Reshaping a minibinder for a DUF3848 domain-containing protein

The binder covers a mostly helical surface of its target, a DUF3848 domain-containing protein, where a nonpolar strip runs between charged and polar side chains.

Target sequence: MTKQQMKVVAQAEHEMFCLRDLLEGSVPAKVMNRAYEYVIKQDLLSVLRETPLTHQQLSVLTPQRRPLDFLYRLWLKTEYSHIDALRSAVRRETRRIYLKRQTEAFRKEHPMG

Starting binder: SRMTPPELRRSIHALKAYAAEMLEAIDFLQNSELAFFVRRAERRGASGAISQAEAEREIARLREGYGVVIGILERVYRAAVRQIQRNRAALQ

Modelled complex:
């Protein structure tokens, strides 16, 4: 791993330590609301440790005070794009299940002979 | 300064409500959020969108990361339970 990438990783490691410390001092609702962020940033840190980056890629990251937060915001844009289709599927399937349950309840109250 | 019996009882009520919030948060993270992402990784592995090995690694990372967050809540939960026990002992 290059010296430049080692500096980015060190900054990301510090950022992750600060996030962990923040969560340990947070109320349960805040911990719950930021759990996904913590998990994704942990994955992003692993990527930075394990995946060699080019000089061009590193030039984007070296100025960032919070490189994991920078990458997390980019991840949210990508995940949001993919997740729109999933969200639509969830809405359709929960609606379908709800209507099925309403139909079953009606049949129990008005049994066919 | 020491708490009076009414103050101890109020603290116990508040701590019980707080402990219940902890358990609800832990349950949601484990049985809704983590479970959702694990099932998604499994489906992606089964469909070929990622390899089975990649799916297994993703699931391991999910369990580890959510385990850290859940562990924070569990420690706070246990601290609340211990304080309830101390307050009850002080009422004797």
């Amino acid at each position: 791993m290059t010296k430049q990438q080692m500096k980015v990783v060190a900054q990301a490691e510090h950022e992750m330590f600060c996030l962990r410390d923040l969560l340990e001092g947070s109320v349960p609702a805040k911990v719950m609301n930021r759990a996904y962020e913590y998990v994704i940033k942990q994955d992003l840190l692993s990527v930075l440790r394990e995946t060699p980056l080019t000089h061009q890629q590193l030039s984007v990251l070296t100025p960032q005070r919070r490189p994991l937060d920078f990458l997390y915001r980019l991840w949210l844009k990508t995940e949001y794009s993919h997740i729109d289709a999933l969200r639509s599927a969830v809405r359709r399937e929960t609606r379908r299940i709800y209507l099925k349950r309403q139909t079953e309840a009606f049949r129990k109250e008005h049994p066919m002979g | 300064s020491r708490m009076t019996p009414p103050e101890l009882r109020r603290s116990i009520h508040a701590l019980k409500a707080y402990a219940a919030e902890m358990l609800e948060a832990i349950d949601f993270l484990q049985n809704s959020e983590l479970a959702f992402f694990v099932r998604r990784a499994e489906r992606r592995g089964a469909s070929g969108a990622i390899s089975q090995a990649e799916a297994e690694r993703e699931i391991a990372r999910l369990r580890e990361g959510y385990g850290v967050v859940i562990g924070i809540l569990e420690r706070v939960y246990r601290a609340a339970v211990r304080q309830i026990q101390r307050n009850r002992a002080a009422l004797q």

The strip includes target Pro28, Val31, Met32, Ala35 and Val39. Two binder helices lie across it, the second also reaching target Arg20, Glu24 and Asp43. All structures and outcomes here come from comparing computed interfaces, and none is measured. Each design is made from, and compared with, the best one so far, called the template.

With Arg40→Met/Arg75→Phe in place, the binder is predicted to fall far short of the starting template. Binder Arg40 has no steady contact, while Arg75 forms a salt bridge with target Glu24, despite sitting near target Arg20. The variant cannot be placed reliably. Losing the bridge may be responsible, but neither replacement is tested alone.

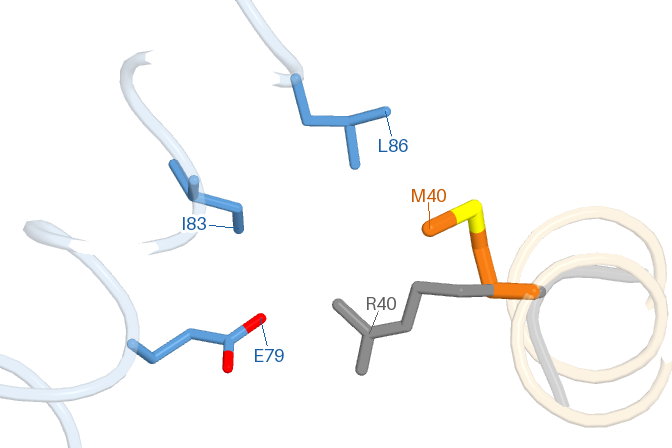
Arg40→Met near target Glu79, Ile83 and Leu86, with the old side chain gray, the new one orange and target residues blue. Each close-up shows one of several predicted models, with close polar atoms joined by dashes; the text counts only contacts that most of the models share.

If Glu64→His/Tyr66→Val is introduced, binding is expected to weaken sharply. Binder Glu64 only grazes target Gln42, whereas Tyr66 rests on target Ala35 and Val39. No dependable arrangement emerges, perhaps because valine cannot reach as far as the ring.

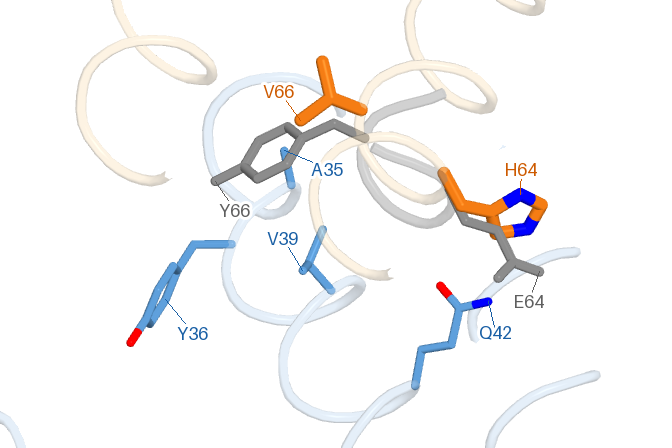
Glu64→His/Tyr66→Val with target Ala35, Tyr36, Val39 and Gln42.

When Val69→Ala is modeled, the complex is destabilized. On the second helix, valine touches target Ala35 and Tyr38, but alanine reaches only Ala35. The binder shifts, and a new contact between its Phe37 and target Leu86 apparently cannot offset the looser packing.

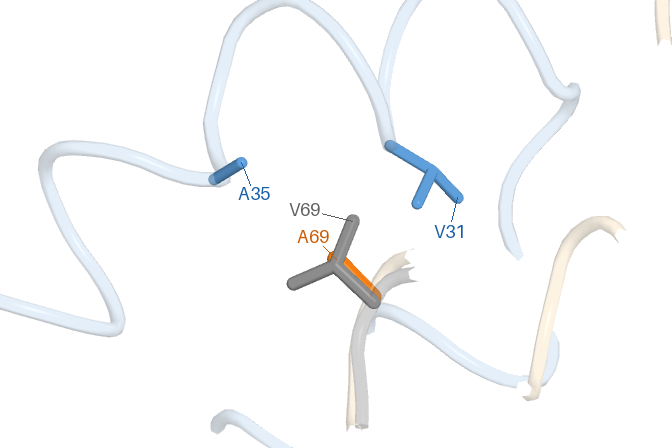
Val69→Ala with target Val31 and Ala35.

If the binder is edited by Met22→Phe/Val68→Asp, it is predicted to bind much more strongly. Phe22 lies against target Pro28, as methionine does. Where Val68 simply leans on target Arg20 and Tyr38, aspartate forms a salt bridge with Arg20 and hydrogen bonds with Tyr38 and Gln42. Binder Ile72 also reaches Arg20, while binder Tyr18 leaves Pro28 and binder Arg61 loses its bridge to target Asp43. Matching a carboxylate to this polar patch probably explains the gain, though the replacements are not separated here. This design becomes the template.

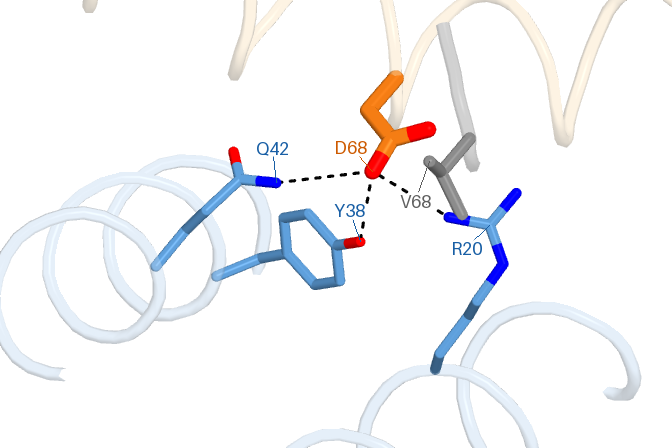
Val68→Asp with target Arg20, Tyr38 and Gln42.

The Phe37→Val variant's predicted affinity decreases. From the first helix, phenylalanine spans target Tyr36 and Leu86. Valine holds neither and the binder moves, suggesting that this site needs a large side chain.

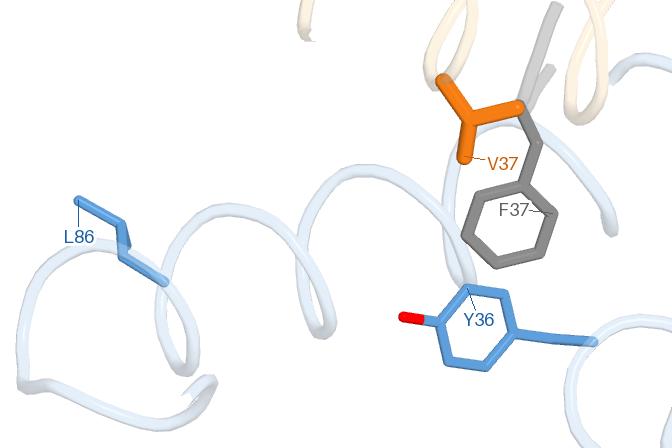
Phe37→Val with target Tyr36 and Leu86.

There is reason to expect that Leu29→Met/Gly65→Val makes binding much weaker. Binder Leu29 sits on target Met32 and Ala35, and Gly65 skims target Tyr38, Val39 and Gln42. The variant's placement is uncertain. Valine may crowd a gap that glycine fits, although methionine could contribute too.

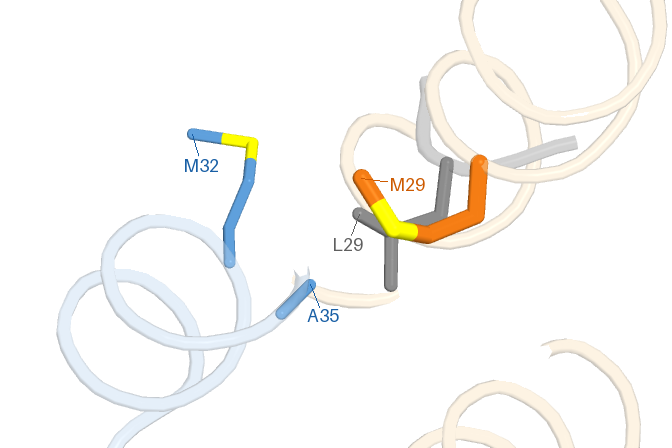
Leu29→Met with target Met32 and Ala35.

With Val76→Lys in place, the binder is predicted to outperform the template. Valine has no lasting contact, but the longer lysine donates a hydrogen bond to the backbone of target Glu24, plausibly securing the edge of the interface. Binder Arg61 regains its bridge to target Asp43, and binder Ile72 releases target Arg20. Lys76 is carried forward.

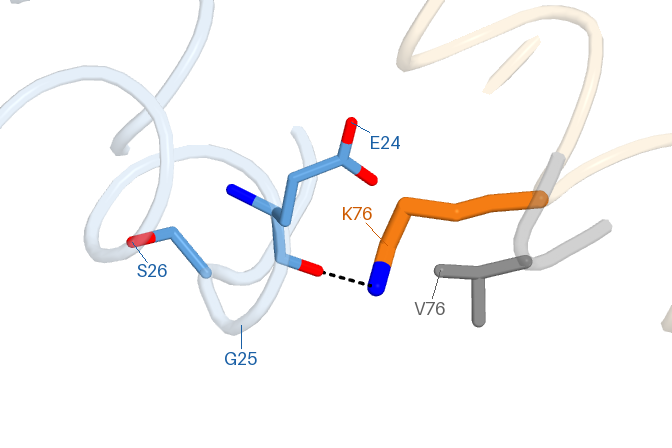
Val76→Lys with target Glu24, Gly25 and Ser26.

If Glu21→Leu/Glu33→Gln is introduced, binding is expected to weaken. Leu21 preserves glutamate's contact with target Pro28. Binder Glu33 lies against target Arg87, whereas glutamine merely brushes target Met32, Ala35 and Tyr36. The binder shifts and its Ile72 returns to target Arg20. Removing a negative charge near Arg87 is one possible cost.

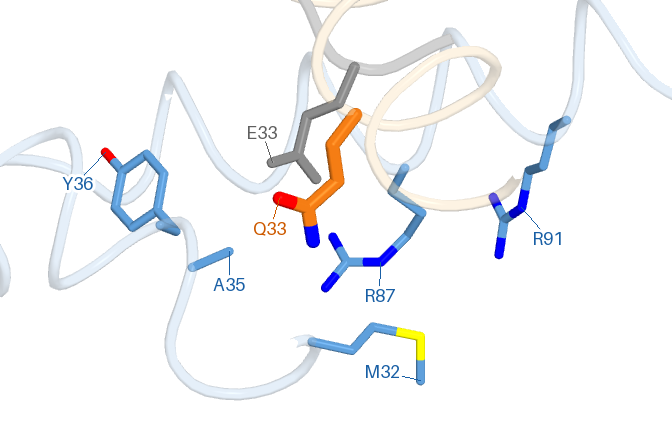
Glu33→Gln with target Met32, Tyr36 and Arg87.

When Leu73→Lys is modeled, the complex is greatly destabilized. Leucine covers target Pro28 and Val31, and with lysine the binder finds no convincing position. Burying a charge against these nonpolar residues is the likely penalty.

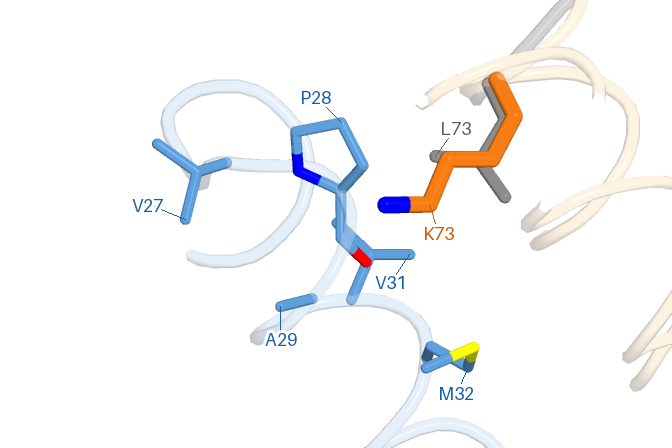
Leu73→Lys with target Pro28, Val31 and Met32.

If the binder is edited by Asp68→Pro, it is predicted to bind less strongly. Proline hardly reaches target Arg20 and Tyr38, and gives up aspartate's salt bridge and hydrogen bonds. This supports the value of that network, although proline may also strain the helix.

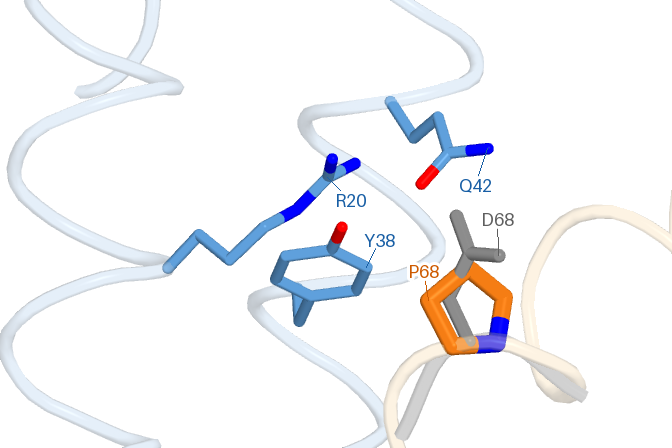
Asp68→Pro with target Arg20, Tyr38 and Gln42.

The Leu29→Met/Arg40→Phe variant's computed affinity decreases. Met29 keeps leucine's partners, target Met32 and Ala35, and position 40 trades a faint touch on target Ile83 for packing against His82. Elsewhere, binder Asp68 loses its bridge to target Arg20 and its hydrogen bond to Tyr38, and binder Leu73 leaves target Pro28. These indirect losses may outweigh the new packing.

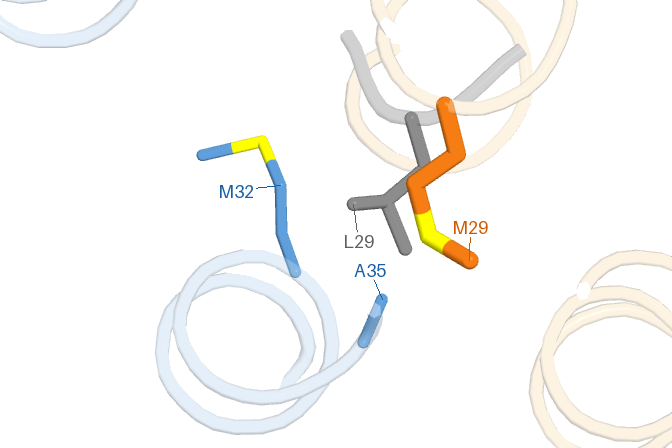
Leu29→Met beside target Met32 and Ala35.

There is reason to expect that Tyr66→His/Ile72→Lys makes binding much weaker. In the template, Tyr66 covers target Ala35 and Val39, and Ile72 covers target Leu23 and Glu24. Both replacements make packing positions more polar, but without a trustworthy structure their effects cannot be traced.

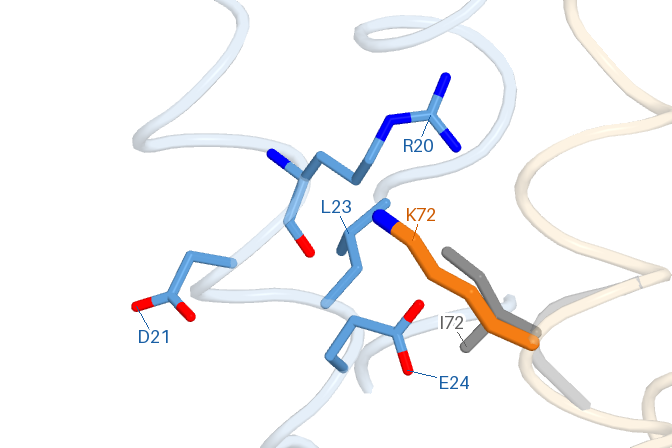
Ile72→Lys with target Arg20, Leu23 and Glu24.

With Tyr66→Gln in place, the binder is predicted to underperform the template by a wide margin. This replacement alone leaves it without a reliable placement. Together with the valine and histidine designs, it suggests that target Ala35 and Val39 favor a large aromatic cover.

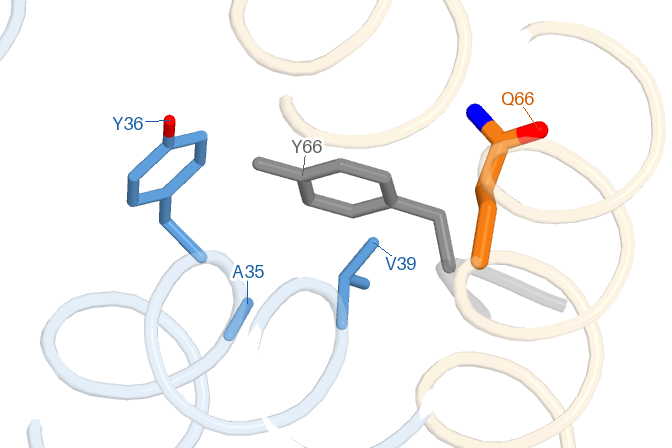
Tyr66→Gln with target Ala35, Tyr36 and Val39.

If Glu21→Ile/Tyr66→Val is introduced, binding is expected to weaken greatly. Binder Glu21 touches target Pro28, but the new complex is too uncertain to show what isoleucine does. Losing tyrosine from target Ala35 and Val39 is again the likelier cause.

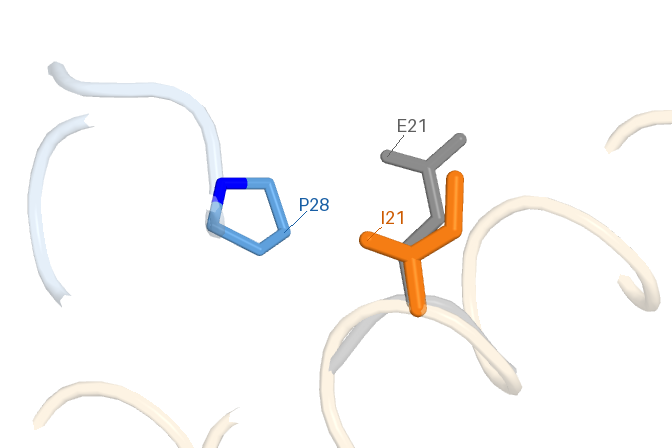
Glu21→Ile with target Pro28.

When Leu29→Lys is modeled, the complex is strongly destabilized. Lysine still lies on target Met32 and Ala35 and even adds a hydrogen bond to the Met32 backbone. However, the binder shifts and its Leu73 loses target Pro28. One hydrogen bond probably cannot pay for putting a charge in the nonpolar strip.

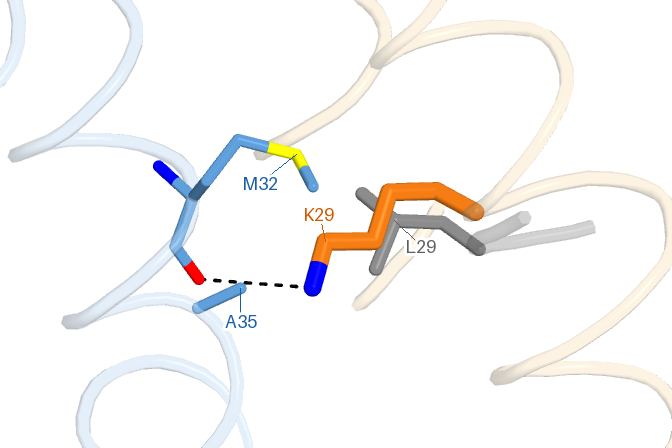
Leu29→Lys with target Met32 and Ala35.

If the binder is edited by Glu24→Arg/Ala25→Gly, it is predicted to bind less strongly. Binder position 24 has no steady partner before or after. Ala25 sets its methyl group on target Met32, which glycine scarcely reaches. Lost packing and a more flexible helix could both matter, as could the charge reversal.

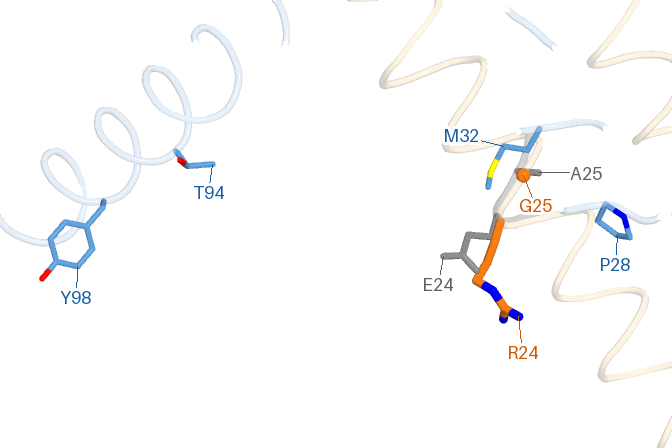
Glu24→Arg/Ala25→Gly with target Pro28, Met32, Thr94 and Tyr98.

The Phe22→Ser variant's predicted affinity increases. Serine gives up most of the ring's contact with target Pro28, so local packing does not explain the result. Binder Lys76, however, gains hydrogen bonds to the backbone of target Leu23 and Ser26, perhaps because less bulk lets this end settle. Ser22 is kept.

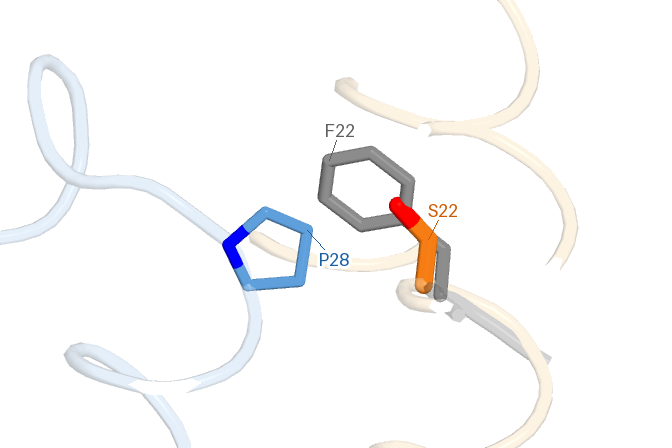
Phe22→Ser with target Pro28.

The best design overall carries Met22→Ser/Val68→Asp/Val76→Lys. It has a confidently modeled interface and is predicted to bind far better than the starting binder.

Final sequence: SRMTPPELRRSIHALKAYAAESLEAIDFLQNSELAFFVRRAERRGASGAISQAEAEREIARLREGYGDVIGILERKYRAAVRQIQRNRAALQ

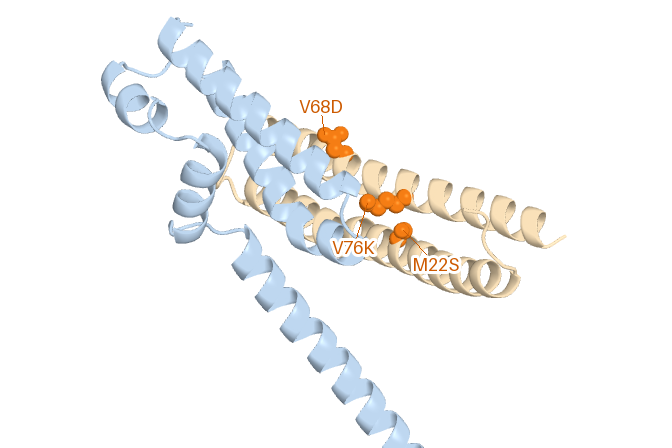
The final complex, with the target pale blue, the binder pale orange and side chains that differ from the start as orange spheres.

Against this target, the predictions favor a well-filled nonpolar center. On the binder, that means Leu29 over target Met32 and Ala35, Phe37 against Tyr36, Tyr66 over Ala35 and Val39, Val69 against Ala35 and Tyr38, and Leu73 over Pro28 and Val31. Binder Ala25, Ile72 and Arg75 also look worth keeping, as does tiny Gly65, although their evidence comes only from paired replacements.

At the rim, the predictions favor polar partners: aspartate at binder position 68 for target Arg20, Tyr38 and Gln42, and lysine at 76 for the target backbone around Glu24, with serine preferred to phenylalanine at 22. They argue against lysine at binder positions 29 and 73, smaller side chains at 37, 66 and 69, and proline at 68.